# Substitutions in a helical minibinder against a Planctomycetota peroxiredoxin

A loop tryptophan was the landmark of this site on the target, a thioredoxin-dependent peroxiredoxin from Planctomycetota. The binder was a three-helix design of 80 residues. Every structure and outcome described here came from computation, and none was measured in an assay.

Target sequence: MEAAASARSPLIGMPAPAFTLADQDERPVSLSSLRGRWVVVYFYPRDDTPGCTCQASEFTRLLGRFHEMDAEVLGVSADPPARHRAFIKKFDLKVRLLSDLDHGIMARYGAWAESPLGPGHPGRVIRSTVVIDPDGVIRHHWPEVIPWGHAMRVRQKLEDLHAKTP

Starting binder: QSAREIIEEMMAVDAELAAEEEAEEENGATEESRRRKAALYAAYRALDDEFDELFKPNGDYEEMLRLSAEMMDEMLRRRQ

This is the structural model for those sequences.
């Protein structure tokens, strides 16, 4: 029993699940269109709540650092594009936010938990993050995330992944 | 009970989680280390709920964002 509990996330090393989702401006964003760049995708419960605002604000403050590392940062929630626009405007956010209206993409990334009471009861979003390399392969996964300081931890991981390349 | 106090407690929990992850990398995960991490995540979730309740009626995130920026600036300074 003790030895089995350290198993890595099954997503690491696998092709990232494909998606095409609308951003805050209702433009389609396809994961495949980002090949050649690193992609950070973070999943969060809902716009305009304290933890989600902290998380998005921290990514915004560090966005220049991510871009210097040839990385895009995408936030994903079930909020529609209009709510994303309002959220971005209210807090002067610079991250791109995508709408997964039916939780389908979140589920494929392990970011959706079904209600223990079964169908007909609301599930919940699990705050989590993946780092996807330029070939579309997941290189790191935080299956559950504390929002404070998280953007810094992601930046550090991305730096470490870059250091593995001469 | 203030916003700063809750943020400081969350940061303390995060530091303990980081220490557990570092120890696991050096020594491997154990049943006890998994139980400690589970307890830390439960403590974090309770603090997150308390934090949300503090800001829900007012929606004033200005102090929260200022505190977040202070924390990030401090983290960046330590790396230099």
């Amino acid at each position: 029993m003790e030895a089995a509990a350290s198993a890595r996330s099954p997503l690491i090393g696998m092709p990232a699940p494909a998606f095409t989702l609308a951003d805050q401006d209702e433009r389609p964003v396809s994961l495949s269109s980002l090949r050649g760049r690193w992609v950070v995708v973070y999943f969060y419960p809902r716009d305009d709540t304290p933890g989600c605002t902290c998380q998005a604000s921290e990514f915004t403050r560090l966005l220049g650092r991510f871009h210097e590392m040839d990385a895009e940062v995408l936030g994903v929630s079930a909020d529609p594009p209009a709510r994303h626009r309002a959220f971005i405007k209210k807090f002067d956010l610079k991250v791109r936010l995508l709408s997964d209206l039916d939780h389908g993409i979140m589920a494929r990334y392990g970011a959706w938990a079904e209600s223990p009471l079964g169908p007909g009861h609301p599930g919940r979003v699990i705050r989590s993050t993946v780092v996807i390399d330029p070939d579309g392969v997941i290189r790191h996964h935080w299956p559950e995330v504390i929002p404070w300081g998280h953007a810094m931890r992601v930046r550090q991981k991305l730096e470490d992944l870059h250091a593995k390349t001469p | 009970q203030s916003a700063r106090e809750i943020i400081e407690e969350m940061m303390a929990v995060d530091a303990e989680l980081a220490a557990e992850e570092e120890a696991e990398e050096e020594n491997g995960a154990t049943e006890e280390s998994r139980r400690r991490k589970a307890a830390l995540y439960a403590a974090y979730r309770a603090l997150d709920d308390e934090f949300d309740e503090l800001f829900k009626p007012n929606g004033d995130y200005e102090e929260m964002l200022r505190l977040s920026a202070e924390m990030m600036d401090e983290m960046l300074r330590r790396r230099q």

At the start, binder residues I7, M10, F51, M64, S68 and M71 surrounded that tryptophan, W148. Each variant was built on the incumbent, the best design up to that point, and compared with it.

## Y41W

Y41W was worth a look, because it improved predicted binding. In binder helix 2, the tyrosine had only grazed target E144 and I146, whereas tryptophan lay against both and against V145. The larger ring probably covered this loop more fully. The substitution was carried forward.

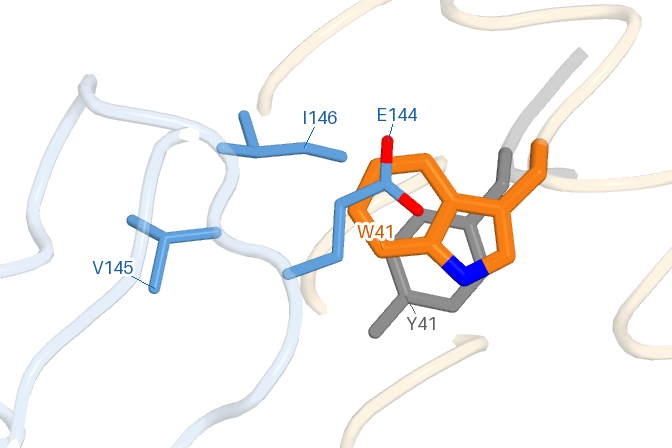
Y41W beside target E144, V145 and I146, with the old side chain gray, the new one orange and target residues blue. Only one of the repeated predictions is pictured each time, with dashes for its possible hydrogen bonds; the discussion ignores those that don't recur across predictions.

## D14E/L17V

Predicted affinity for the D14E/L17V variant went down. In helix 1, glutamate kept the aspartate's contact with target I146 but lost its salt bridge to R153, and valine gave up the leucine's light touch on I146. Keeping the charge did not preserve the salt bridge, perhaps because the longer side chain misplaced it.

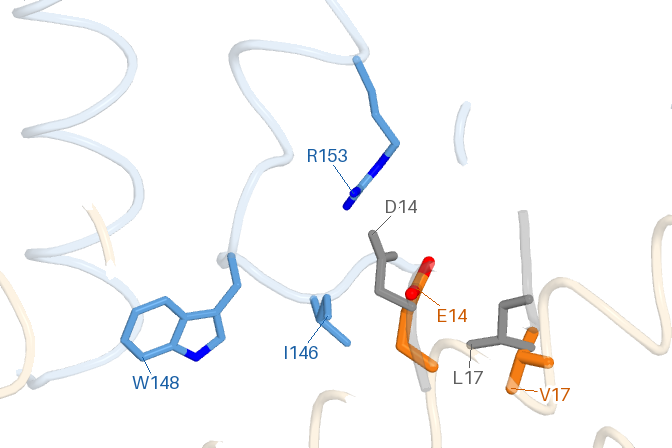
D14E/L17V with target I146, W148 and R153.

## N58S/D73G

Once N58S/D73G was made, the modelled interaction was undermined. Binder loop position 58 had no lasting target contact with either side chain, while glycine at 73 removed a salt bridge to target R61. That loss, or glycine's tendency to loosen a helix, may have been responsible, though neither substitution was tried alone.

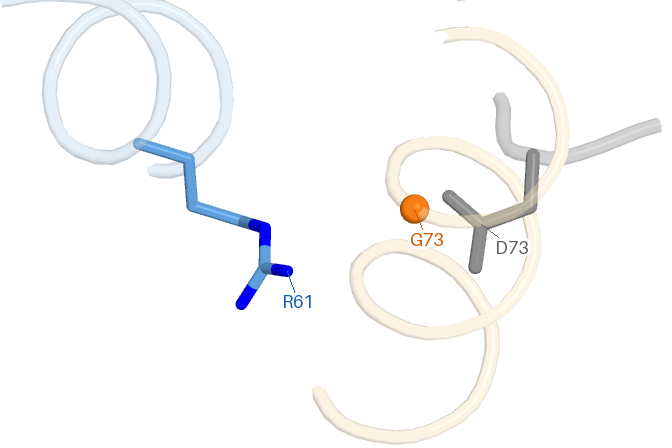
D73G with target R61.

## L17V

The effect of L17V alone on predicted binding was a reduction. Leucine had brushed target I146 from helix 1, and the shorter valine did not. So faint a contact explained little, and valine's poorer fit to a helix may also have mattered.

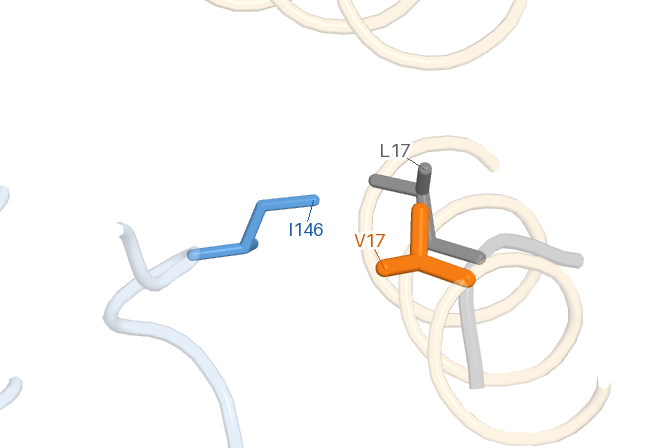
L17V with target I146.

## M71L/M72I

M71L/M72I did not appreciably move predicted binding, and the incumbent stayed. In helix 3, neither residue at 71 held a steady target contact. Isoleucine at 72 kept target E58 and M152 but lost L62, suggesting some tolerance for a shorter hydrophobic side chain.

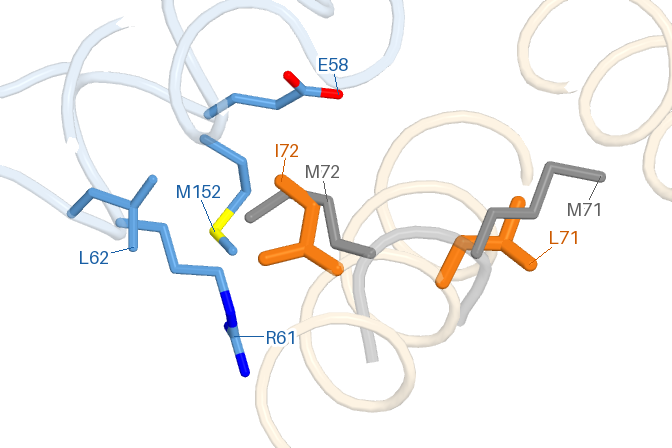
M71L/M72I with target E58, R61, L62 and M152.

## D14F

Predicted affinity for the D14F variant fell sharply. Phenylalanine still rested against target I146 and R153, but the salt bridge vanished, the binder shifted, and its M64 came away from target W148. A bulky nonpolar ring seemed ill suited to a position that had paired with arginine.

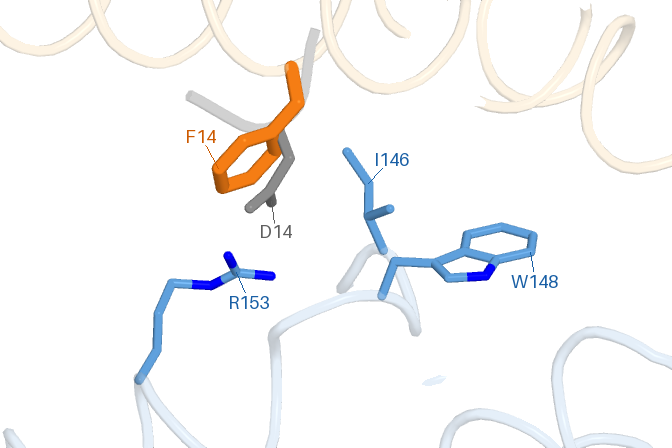
D14F with target I146, W148 and R153.

## V13F/Y61I

With V13F/Y61I in place, the computed interaction was weakened. Binder position 13 skimmed target I146 before and after. In helix 3, Y61 had hydrogen-bonded to the backbone of target D48 and nestled against D48, T49, P50, T53 and F91, whereas isoleucine reached only F91. Losing the ring and its hydroxyl was the likelier cause, although it was not isolated.

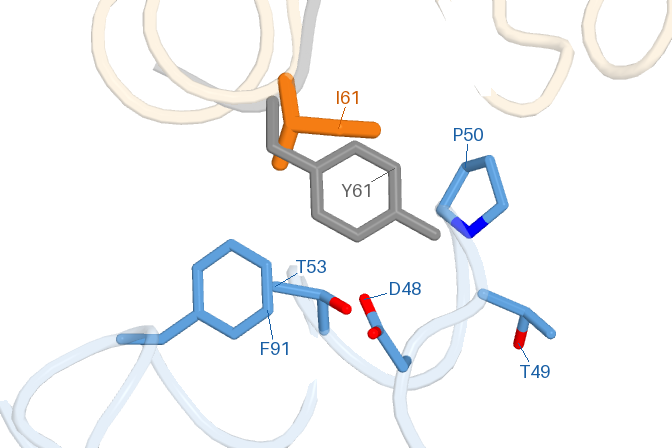
Y61I with target D48, T49, P50, T53 and F91.

## A29P

Judged against the incumbent, the predicted effect of A29P was neutral. The alanine, in a binder loop, had shared a backbone hydrogen bond with target A5, and proline leaned on target A7 instead. That bond therefore appeared dispensable, and its disappearance was a poor explanation for other variants' losses.

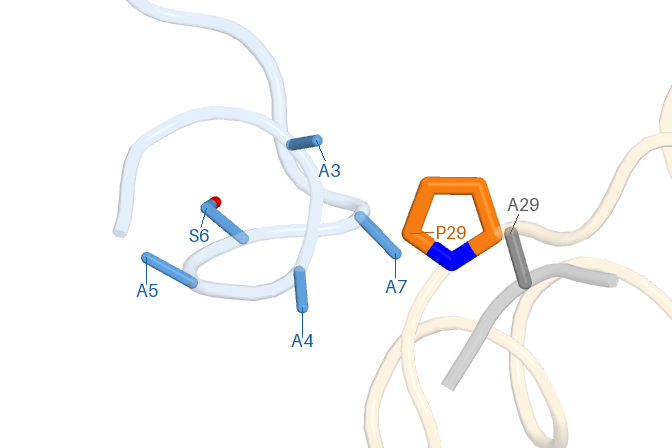
A29P with target residues A3 through A7.

## M11Q/L17K

M11Q/L17K greatly impaired predicted binding. In helix 1, M11 had rested on target W148 and L17 had lightly met I146. The variant could not be placed reliably on the target, so its contacts were unknown. Putting polar side chains on this hydrophobic face plausibly disrupted it, but their separate effects were unresolved.

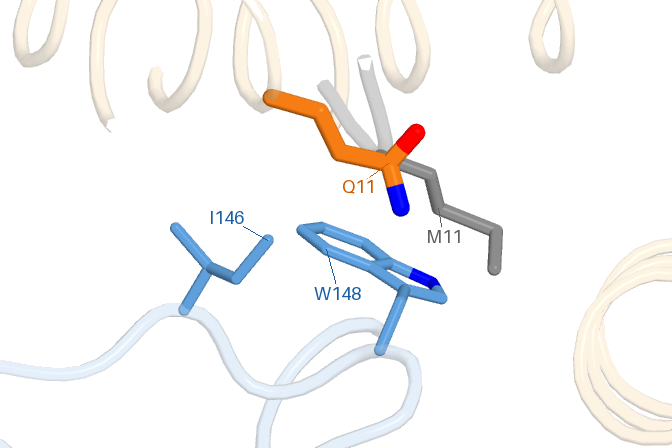
M11Q with target I146 and W148.

## R34A

Predicted affinity for the R34A variant stayed about the same. The helix 2 arginine had hydrogen-bonded to the backbone of target A4, and alanine offered no replacement. Contacts with the target's N-terminal end again seemed to count for little.

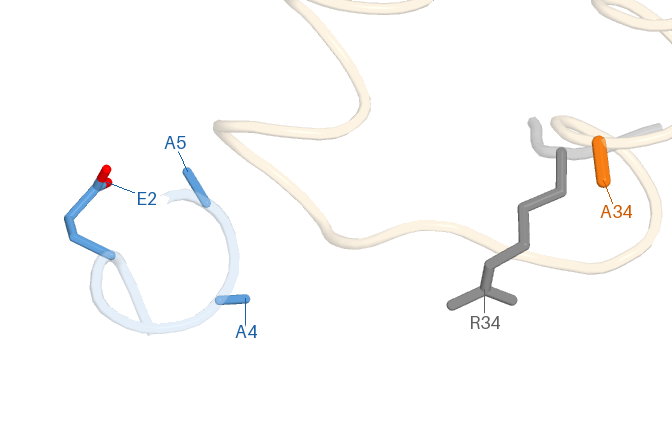
R34A with target E2, A4 and A5.

## M10L

Once M10L was made, the modelled interaction was weaker. Methionine had reached from helix 1 to target W148, and leucine did not hold that contact. Hydrophobicity alone was apparently insufficient without methionine's length and flexibility.

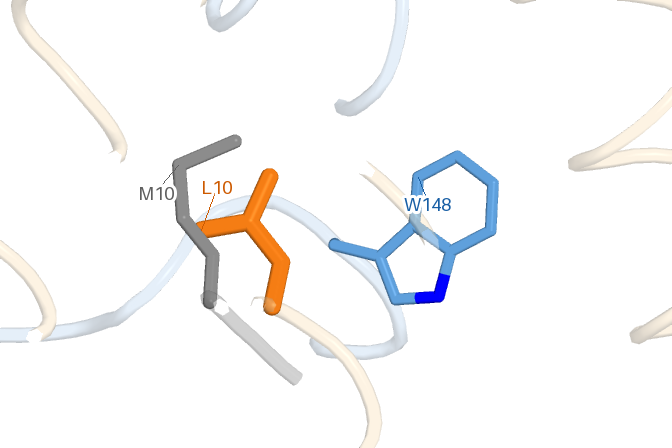
M10L with target W148.

## A3M/D14N

The effect of A3M/D14N on predicted binding was a large improvement. Binder position 3 stayed clear of the target. At 14, asparagine exchanged the salt bridge to target R153 for a hydrogen bond and also bonded to the backbone of I146 and W148. Meanwhile, binder E21 formed a salt bridge with R153.

Unlike aspartate, asparagine can donate hydrogen bonds from its side chain as well as accept them, which probably suited this stretch of backbone. The contacts pointed to D14N, but a contribution from A3M could not be excluded. Both joined Y41W in the incumbent.

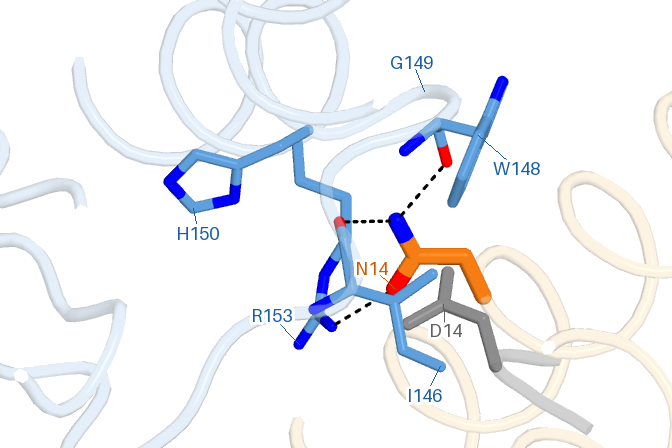
D14N with target I146, W148, G149, H150 and R153.

## S68V/R79E

S68V/R79E improved predicted binding. In helix 3, valine traded the serine's hydrogen bond to target E58 for packing against C54, E58 and W148. Binder R79 had sat near the similarly charged target R155, and glutamate turned that pairing into a salt bridge. Better packing and matched charges could each have helped, and both substitutions were carried forward.

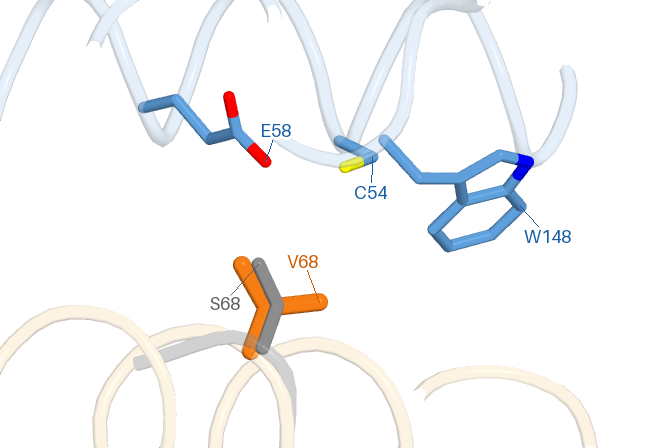
S68V with target C54, E58 and W148.

## R34F/M72R

Predicted affinity for the R34F/M72R variant was essentially unchanged, and the pair was not kept. Phenylalanine met target A5, where R34 by then had no persistent contact. Arginine at 72 retained the methionine's packing and formed a salt bridge with target E58, but it approached the positive R61, which lost its bridge to binder D73. Gains and losses may have cancelled.

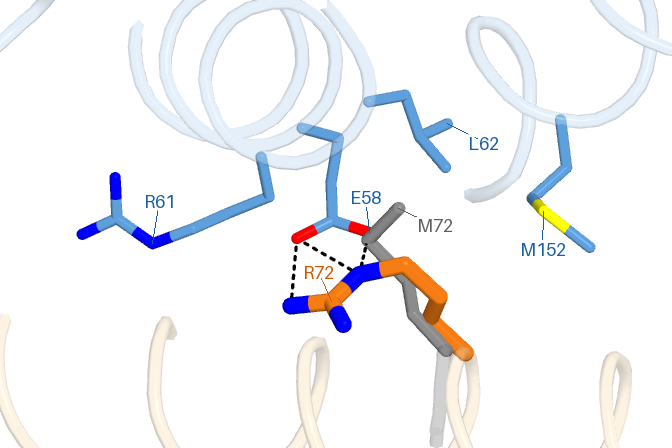
M72R with target E58, R61, L62 and M152.

## A18R/F51Y

Once A18R/F51Y was made, the computed interaction was undermined. Arginine in helix 1 kept the alanine's contact with target R153 and added a hydrogen bond to Q156. In helix 2, tyrosine held target P50 but lost W148, and binder F55 slipped off P50. The added hydroxyl may have disturbed this nonpolar cluster, though A18R could also have carried a cost.

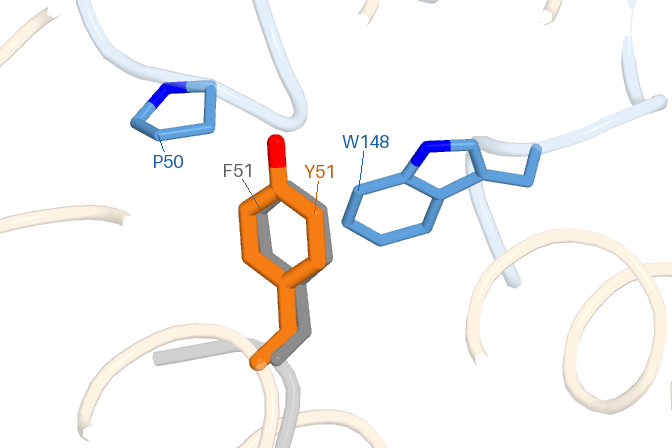
F51Y with target P50 and W148.

## N58A/M75E

Against the incumbent, the predicted effect of N58A/M75E was neutral. Binder position 58 remained outside the interface. Glutamate at 75 still lay against target M152 and gained a salt bridge to R153 and a hydrogen bond to Q156. However, binder N14 and E21 lost their bonds to R153, so the arginine seemed merely to have changed partners.

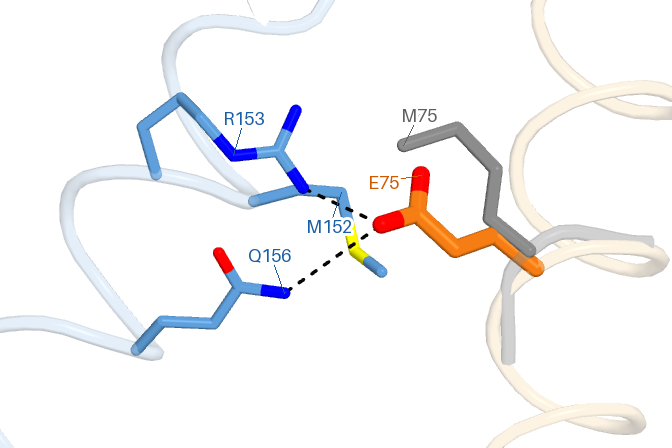
M75E with target M152, R153 and Q156.

## L65R/M72F

L65R/M72F impaired predicted binding. Both helix 3 positions kept their packing partners, and arginine added hydrogen bonds to target S57 and the F91 backbone. Elsewhere, binder Y44 lost target W148 and binder M64 lost target C54. The direct contacts did not explain the decline, but the larger side chains may have displaced their neighbours.

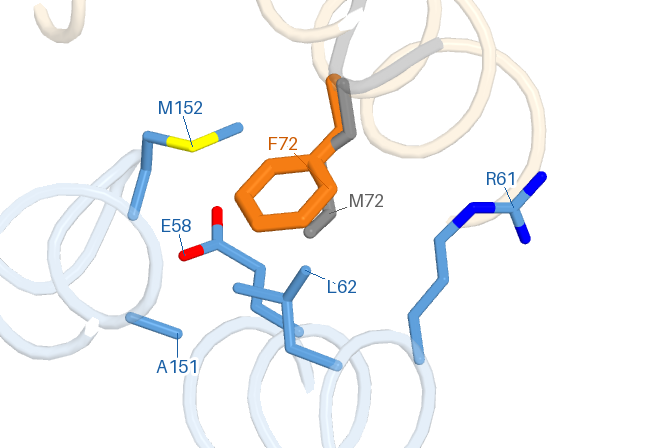
M72F with target E58, R61, L62, A151 and M152.

## E25D

Predicted affinity for the E25D variant stayed about level, leaving the incumbent in place. Either acid formed a salt bridge from helix 1 to target K157, whose flexible side chain probably absorbed the difference in length.

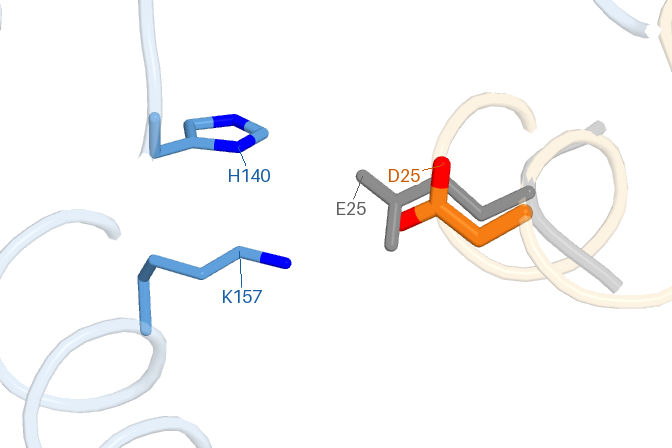
E25D with target H140 and K157.

## Y41W/A3M/D14N/S68V/R79E

The best design combined these substitutions. Its predicted binding was far better than that of the starting binder, and its interface was modelled with confidence.

Final binder: QSMREIIEEMMAVNAELAAEEEAEEENGATEESRRRKAALWAAYRALDDEFDELFKPNGDYEEMLRLVAEMMDEMLRREQ

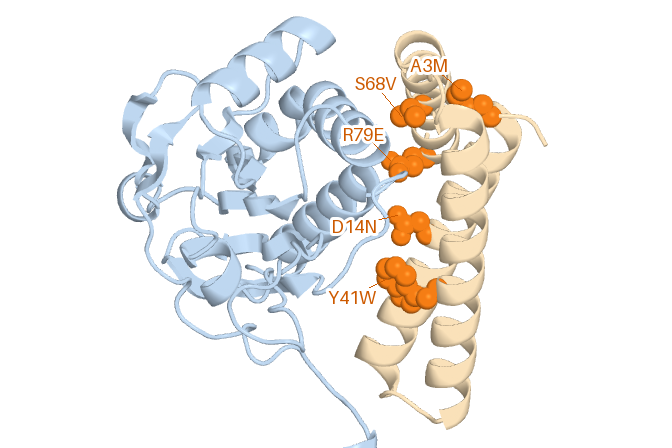
The final complex, with the target pale blue, the binder pale orange and side chains that differ from the start as orange spheres.

## What the target wanted from a binder

The predictions favored a largely hydrophobic enclosure for target W148, built from binder I7, M10, M11, Y44, F51, M64 and V68. Methionine did better than leucine at 10, and tryptophan did better than tyrosine at 41, over target E144 to I146. Around target P50, the preferred design kept aromatic F51, F55 and Y61, the last also bonding to the target's backbone.

Among polar positions, the predictions favored a design with a small amide at binder 14, facing the backbone of the tryptophan's loop. Acids at binder 21, 25, 73 and 79 paired with target R153, K157, R61 and R155, respectively. Binder positions 29 and 34 tolerated change.

The changes to avoid, by the same predictions, were a bulky ring at binder 14, valine at 17 and leucine at 10. Paired substitutions also cast doubt on polar residues at 11 and 17, tyrosine at 51, isoleucine at 61, glycine at 73, and added bulk at both 65 and 72. New hydrogen bonds and salt bridges brought no predicted gain in variants that gave up packing on target W148.